The target is an EthD family reductase from Sphingomonas.

Target sequence: MAILSLHYRMPEDGTFDFDYYTSEHLRLVQRIWGPLLTQVQVLKGVAAPGSQANPDFALITLLHFASDADLTSALAHPEAGSLQQDIANFSPVLPAMQFNSELAG

Starting nanobody, numbered sequentially along the chain: QVQLVQSGGGLVQAGGSLRLSCAASVRTFSDYYFGWYRQAPGKQRELVADISSDGSTEYADSGKGRFTISRDNAKNTVYLQMNRLKPEDTAVYYCHAWAPDNTTDQAWGQGTQVTVSS

Computed backbone of the complex, before any changes:
């Protein structure tokens, strides 16, 4: 099992468009990578208890793949570039991308 | 958790029509996006069409103009109308459901065979 995570920092200038992300960007993710994905988790940042400060990240997305091979296929997909191009429609900053495995509990 | 049950496949002559159905077992059907995908032998599963919670539709080029996705919120059912079928449409067709506001809530249907004879 392989997990690709994307961490979108809360912008200092401009806004993160949560509605576009959920209605349009996730739809594009499902169109291109849906058959390779086993799970999609999207975490919206919230302020810490008792704090008025914005969270460090607007959004964290976890994309689960059955294998490293499926993740490699997703990244090599001819239309993967359209996912990156779509980021400008909802985030003024590029996300940090990380490869993960599950730490056993 | 969403559960999906498919029906409506089978054998049809080229030029014919079929309608696929996908019945969803869910608390709030109107919150879900749905898609139809297909997988031919030795091929990857590919998108055919999708429909948003408010009814916005998108189509892959392979079926554009011939295939229509629709939803019936009263019956908790999504349909794929396939017209002017070609032998290259032969595949197992899968419905997919997911909730944009709770993305861990998703499922695939069991698949239904569509075979188009010349």
């Amino acid at each position: 099992m392989a997990i690709l995570s994307l961490h979108y920092r809360m912008p200092e200038d401009g806004t993160f468009d949560f509605d576009y992300y959920t209605s349009e960007h996730l739809r594009l993710v499902q169109r291109i990578w849906g058959p390779l994905l086993t799970q999609v988790q999207v975490l919206k940042g919230v302020a810490a208890p008792g704090s008025q400060a914005n969270p460090d990240f607007a959004l964290i997305t976890l994309l689960h793949f059955a294998s490293d091979a499926d993740l490699t296929s997703a990244l090599a997909h001819p239309e993967a570039g359209s996912l990156q191009q779509d980021i400008a429609n909802f985030s003024p900053v590029l996300p940090a991308m990380q490869f993960n495995s599950e730490l056993a509990g | 958790q969403v559960q999906l049950v498919q029906s409506g496949g089978g054998l049809v002559q080229a030029g014919g029509s079929l309608r696929l159905s996908c019945a969803a077992s869910v608390r709030t059907f109107s919150d879900y996006y749905f898609g139809w995908y297909r997988q031919a032998p030795g091929k990857q599963r590919e998108l055919v069409a999708d429909i948003s919670s408010d009814g916005s539709t998108e189509y892959a080029d392979s079926g554009k103009g011939r295939f229509t996705i629709s939803r019936d919120n009263a019956k908790n059912t999504v349909y794929l109308q396939m017209n002017r079928l070609k032998p290259e449409d032969t595949a197992v067709y899968y419905c997919h459901a997911w909730a944009p506001d709770n993305t861990t809530d998703q499922a695939w249907g069991q698949g239904t065979q569509v075979t188009v004879s010349s």

All structures and binding outcomes here are computed, not measured.

Trial 1 is D50W/I51Q in the binder's CDR2. D50 forms salt bridges with R27 and R31 on a target helix, and I51 just grazes R27. The swaps are predicted to make the binder far less sticky. No reliable pose emerges. A bulky, neutral ring cannot pair with arginines as aspartate does, a plausible cause, though I51Q may contribute.

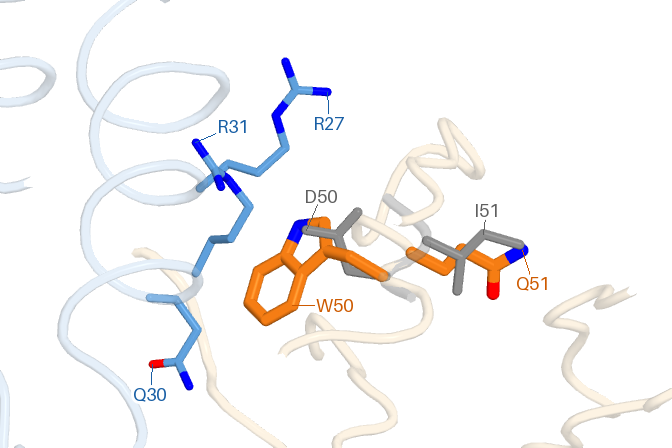
D50W/I51Q near target R27, Q30 and R31, with old side chains in gray, new ones in orange and target residues in blue. The close-ups each come from a single predicted structure, whose polar contacts are dashed; the description keeps to bonds found in a majority of the models.

Trial 2 is T57R/P100I. T57 in CDR2 brushes target R27, and P100 in CDR3 lies lightly against target T22 and L26. Flagging this pair as probably looser than the template, which is still the starting design. The binder cannot be placed with confidence. Positive charge near R27 or a more flexible CDR3 could be responsible.

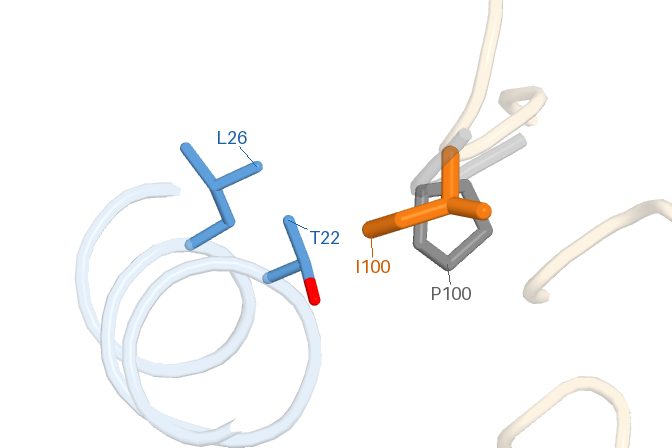
P100I beside target T22 and L26.

Trial 3 is Y33K/T103P. Y33 in CDR1 hydrogen-bonds to the backbone of target S23 and rests on R27. T103 in CDR3 sits against V40 and V42 of a target strand and hydrogen-bonds to their backbone. The modelled grip loosens sharply, leaving no dependable pose. Lysine trades an aromatic face for a like charge beside R27, and proline gives up threonine's hydroxyl, but this trial cannot separate the two.

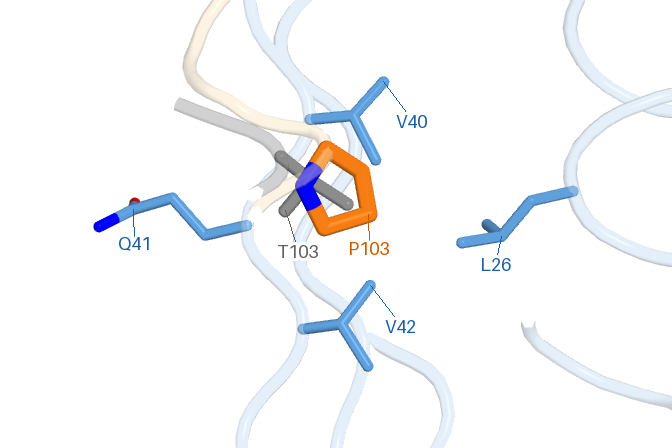
T103P laid onto the template's pose, with target L26, V40, Q41 and V42.

Trial 4 is S52Y/T103V. S52 in CDR2 skims target R27, while T103 holds the strand at V40 and V42. Predicted outcome: loss of affinity. The pose is uncertain. Valine keeps threonine's shape without its hydrogen bonding, and tyrosine may crowd R27, so either swap could be at fault.

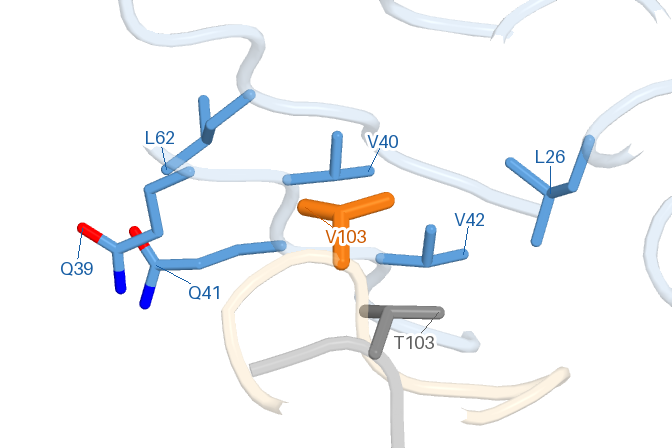
T103V laid onto the template's pose, with target L26, Q39 through V42, and L62.

Trial 5 is G55S/Q106M. G55 in CDR2 has no lasting contact, and Q106 in CDR3 only grazes target Q30, T38, Q39 and V40. The swaps are predicted to make the binder much stickier, and this variant becomes the template. S55 stays clear of the target, while M106 settles against L37, Q39 and V40. A flexible, nonpolar side chain filling this partly greasy patch is the likelier explanation, although the swaps are not tested apart.

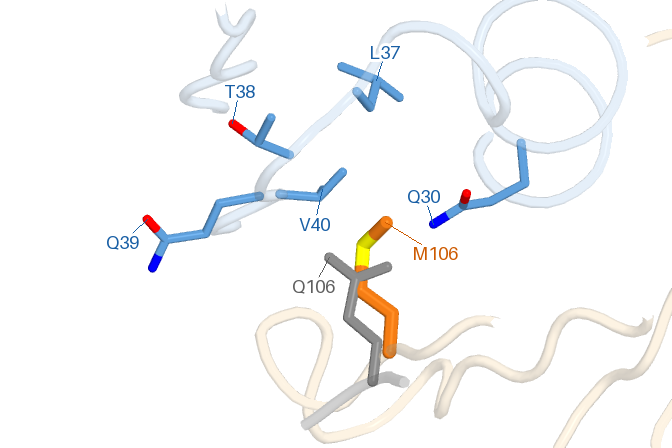
Q106M among target Q30, L37, T38, Q39 and V40.

Trial 6 is D101K/M106Q, both in CDR3. D101 makes no steady contact, and M106 lies on target L37, Q39 and V40. Flagging this pair as probably looser than the template. K101 finds no partner, and Q106 exchanges methionine's packing for a hydrogen bond to the target's T38 backbone. Binder H96 and T104 also lose their packing on target Q30 and Q41, respectively. This supports a preference for nonpolar contact at 106, though the charge reversal at 101 may matter too.

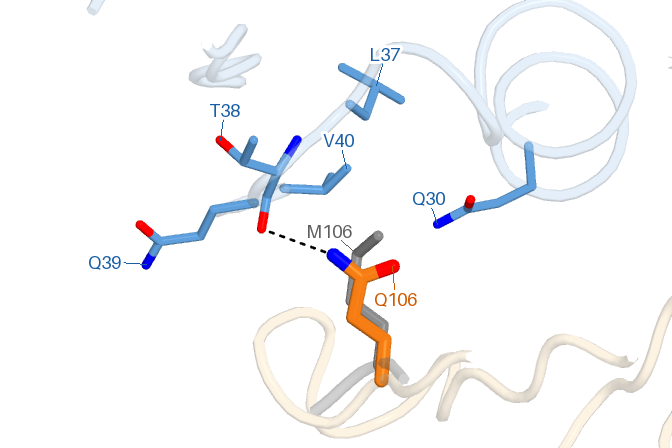
M106Q among target Q30, L37, T38, Q39 and V40.

Trial 7 is Y59F, at a CDR2 position with no regular target contact. The modelled grip neither tightens nor loosens appreciably, so the template keeps Y59. F59 only just reaches target R31. The missing hydroxyl apparently does little for this interface.

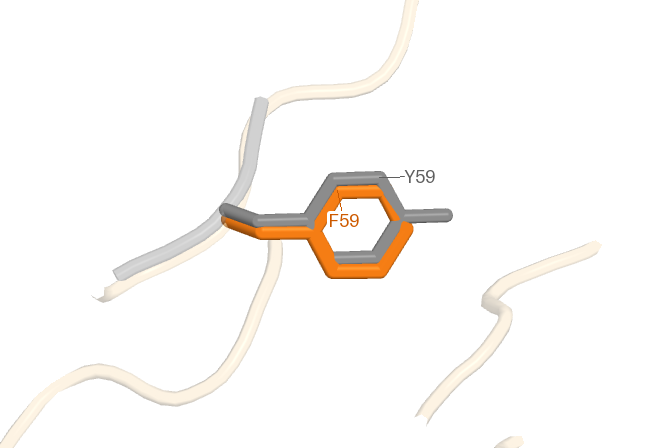
Y59F, with no target residue close enough to draw.

Trial 8 is A99P, at a CDR3 position that stays off the target. Predicted outcome: a large loss of affinity. P99 makes no contact either, but other binder residues shift. W98 leaves target L26, T103 leaves V42, H96 switches from packing on Q30 to hydrogen-bonding with it, and M106 picks up T38. Proline restricts the backbone, so it probably bends the loop away from its nonpolar partners.

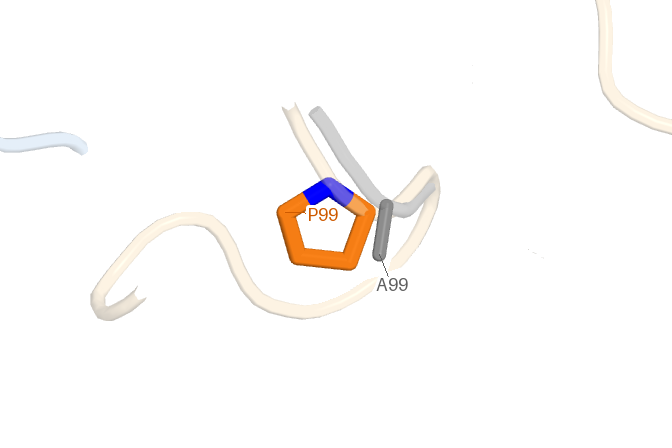
A99P, with no target residue close enough to draw.

Trial 9 is T103Y, replacing the threonine that nestles against target V40 and V42 and bonds to their backbone. The swap is predicted to make the binder less sticky. Y103 merely brushes V40 and Q41, and binder E58 stops packing against target R31. The ring seems too large to sit close to the strand, losing the hydrogen bonds with no packing in return.

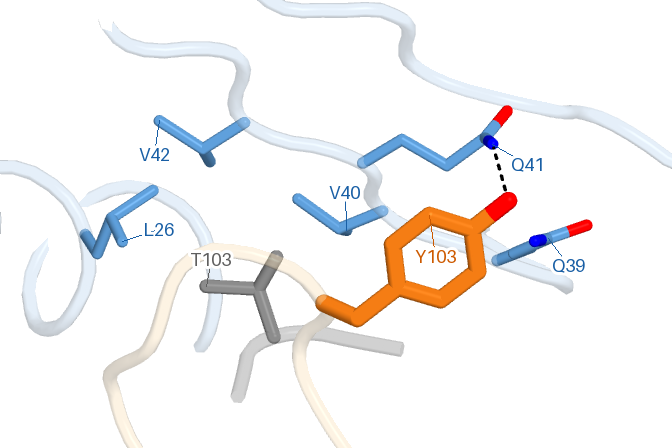
T103Y beside target L26, Q39, V40, Q41 and V42.

Trial 10 is D50Q/S56A in CDR2. D50 pairs with target R27 and R31, and S56 hydrogen-bonds to R27 through both backbone and side chain. Flagging this pair as probably much looser than the template. No trustworthy pose is found. The swaps remove a charge and a hydroxyl from the arginines' surroundings. Together with trial 1, this suggests a need for the acid at 50, though neither trial isolates it.

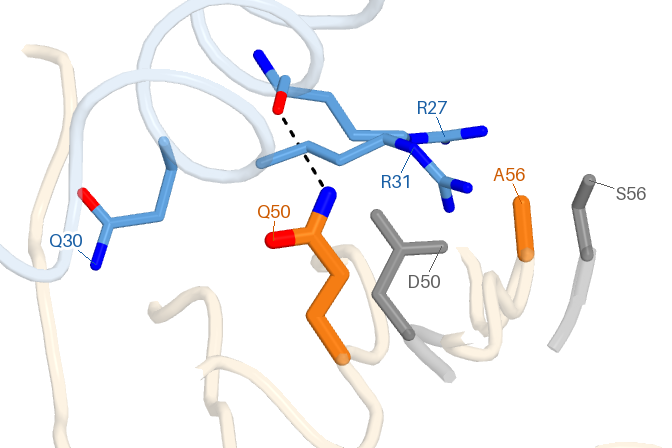
D50Q/S56A near target R27, Q30 and R31.

Trial 11 is T103P alone, again replacing the threonine bonded to target V40 and V42. The modelled grip tightens, and this variant becomes the template. P103 loses the hydrogen bonds but keeps both valines and adds target L26. Its compact ring seems to fit the nonpolar patch between helix and strand, and may also steady the loop. Y33K now looks like the main problem in trial 3, although that template differed.

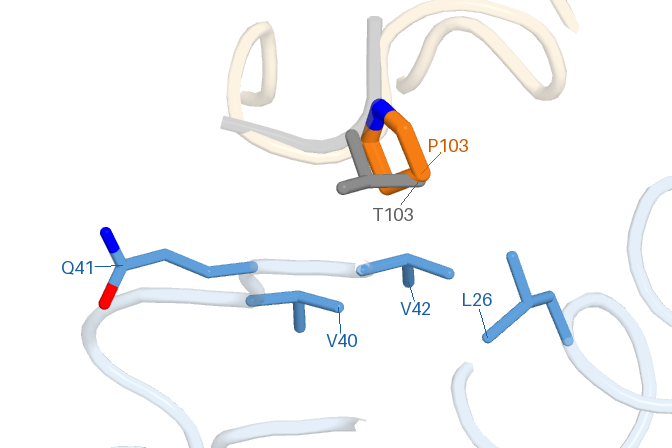
T103P beside target L26, V40, Q41 and V42.

Trial 12 is H96F, at the base of CDR3, where histidine rests against target Q30. Predicted outcome: a large loss of affinity. The complex has no convincing pose. Phenylalanine is somewhat larger and lacks histidine's ring nitrogens, which probably makes it a poor neighbor for the glutamine amide.

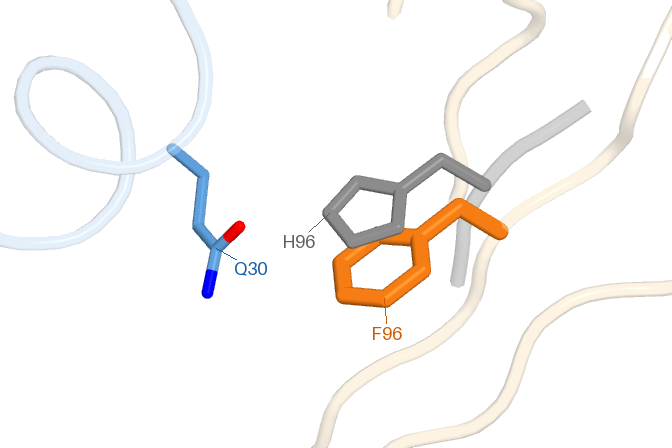
H96F beside target Q30.

Trial 13 is I51T/P100I. I51 is in slight contact with target R27, and P100 with target T22 and L26. The swaps are predicted to make the binder far less sticky, and its placement is unresolved. Such light contacts do not explain the drop. I51 may support the CDR2 fold, while P100I, shared with trial 2, may disturb the shape of CDR3.

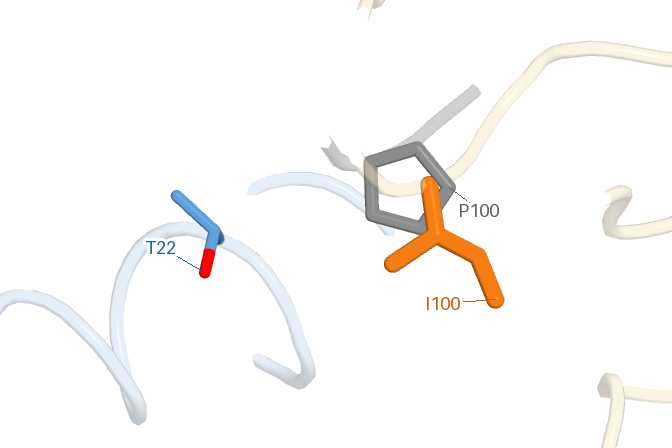
P100I beside target T22.

Trial 14 is P100G/P103D. P100 skims target T22 and L26, and P103 lies against L26, V40 and V42. Flagging this pair as probably much looser than the template. G100 only grazes T22, and D103 only grazes V40. Binder Y33 loses its packing on target S23, and M106 loses V40. H96 gains a hydrogen bond to target Q30, but E58 comes close to the like-charged target E24. Removing both prolines likely slackens the loop, and aspartate is ill suited to a nonpolar patch.

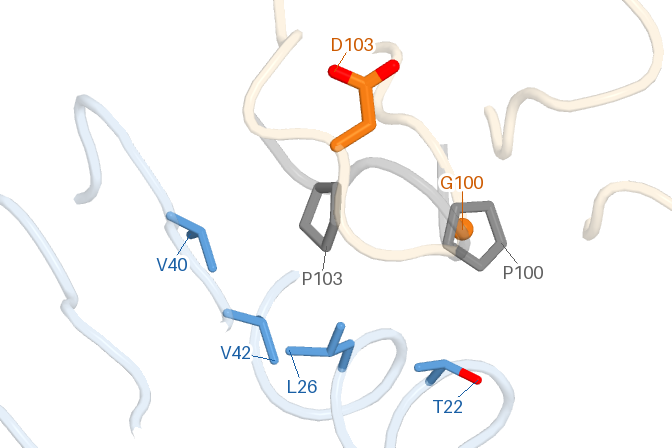
P100G/P103D with target T22, L26, V40 and V42.

Trial 15 is S52V/S56R. S52 is at the edge of target R27, and the S56 backbone hydrogen-bonds to that arginine. The modelled grip loosens sharply. V52 now leans on R27, R56 forms a salt bridge with target E24, and binder T104 bonds to the V40 backbone. However, R56 also puts positive charge beside R27, Y33 loses its bond to target S23, and E58 loses its salt bridge with R31. Repulsion and crowding around R27 probably outweigh the new contacts.

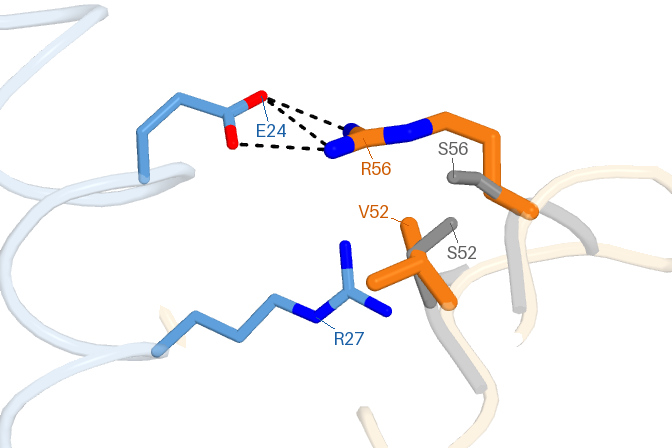
S52V/S56R near target E24 and R27.

Trial 16 is P100M alone, replacing the proline that brushes target T22 and L26. Predicted outcome: a large loss of affinity. No reliable pose remains. Methionine could supply nonpolar contact, so the likelier loss is proline's hold on the backbone. That reading also fits the isoleucine and glycine variants.

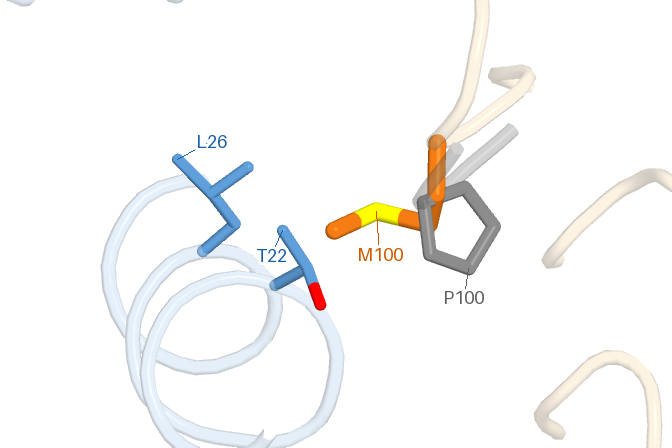
P100M beside target T22 and L26.

Trial 17 is Y33R/P103M. Y33 lies on target S23 and R27 and bonds to the S23 backbone, while P103 covers target L26, V40 and V42. The swaps are predicted to make the binder far less sticky, with no clear pose. As in trial 3, position 33 brings positive charge toward R27. Methionine may also be too long and flexible for the proline's site.

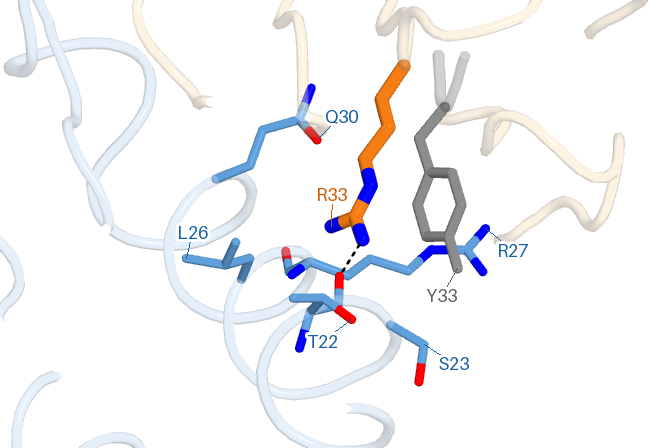
Y33R near target T22, S23, L26, R27 and Q30.

Trial 18 is W98L/M106I in CDR3. W98 spans target L26, R27 and Q30, and M106 rests on target L37 and V40. Flagging this pair as probably much looser than the template. The binder's position is uncertain. Both swaps stay nonpolar, which points to shape: leucine lacks a flat aromatic face, and branched isoleucine lacks methionine's reach. Either could account for the result.

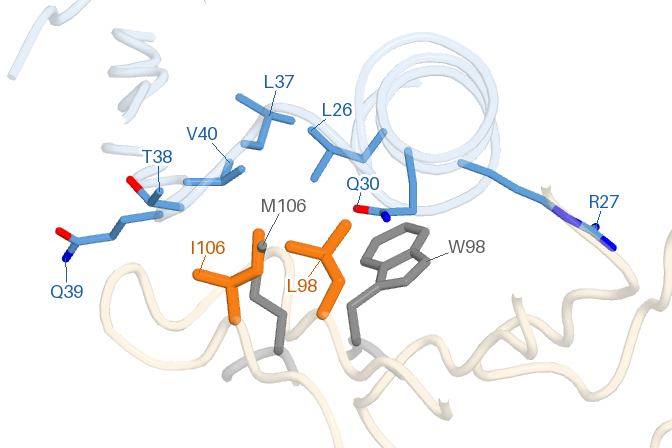
W98L/M106I with target L26, R27, Q30 and L37 through V40.

Trial 19 is E58Y/W98F. E58 in CDR2 lies against target R27 and forms a salt bridge with R31, and W98 covers target L26, R27 and Q30. The modelled grip tightens, and this variant becomes the template. Y58 packs against R31, and F98 keeps tryptophan's partners. Binder H96 gains a hydrogen bond to target Q30, and P100 settles onto T22. The smaller ring at 98 may let CDR3 sit closer, while tyrosine offers arginine an aromatic face and removes an acid from the vicinity of target E24. Neither swap can be credited alone.

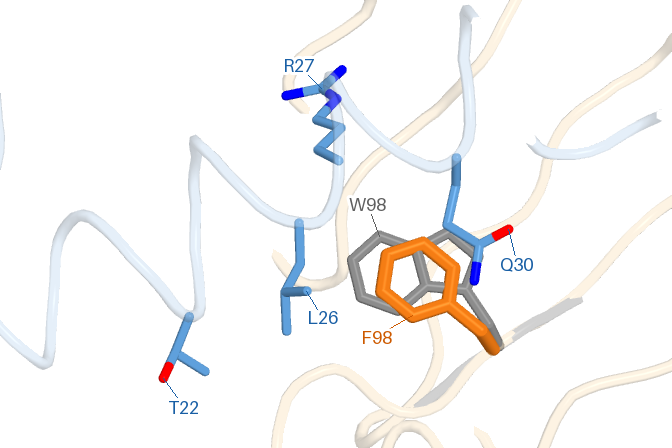
W98F beside target T22, L26, R27 and Q30.

The best design overall carries G55S/E58Y/W98F/T103P/Q106M. It is predicted to bind much more tightly than the starting nanobody, with a confidently modelled interface.

Final sequence: QVQLVQSGGGLVQAGGSLRLSCAASVRTFSDYYFGWYRQAPGKQRELVADISSDSSTYYADSGKGRFTISRDNAKNTVYLQMNRLKPEDTAVYYCHAFAPDNPTDMAWGQGTQVTVSS

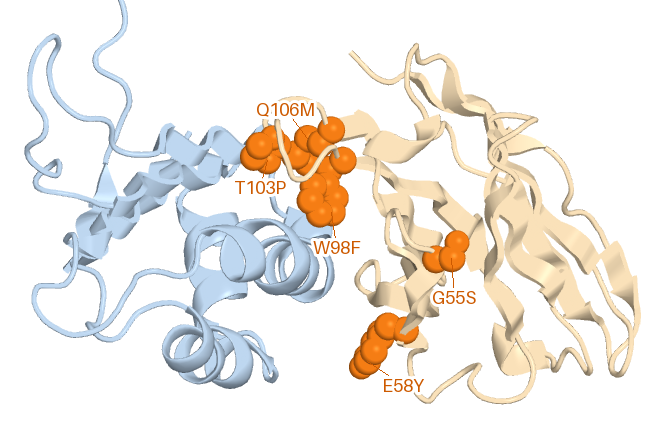
The final complex, with the target in pale blue, the binder in pale orange and side chains that differ from the start as orange spheres.

Along the target helix bearing R27 and R31, the predictions favor an acid at binder position 50, a small residue at 56, and aromatic rings at 33 and 98, with tyrosine also accommodated at 58. Target Q30 appears to want the polar ring of H96. Toward the target strand, they favor compact P103 against L26, V40 and V42, and flexible, nonpolar M106 against Q39 and V40, with binder T104 bonding to the V40 backbone. Framework residues Y37, R45, L47 and W108 complete the contact around target Q30, R31, G34 and P35, but are never varied.

The predictions argue against positive charge near target R27, a bulky ring or an acid at binder position 103, and phenylalanine at 96. Loop shape seems to matter as much as direct contact: proline is favored at 100 and 103 and strongly disfavored at 99. The evidence at 96, 99, 100 and 103 includes single swaps, while the other preferences rest on pairs and are less certain.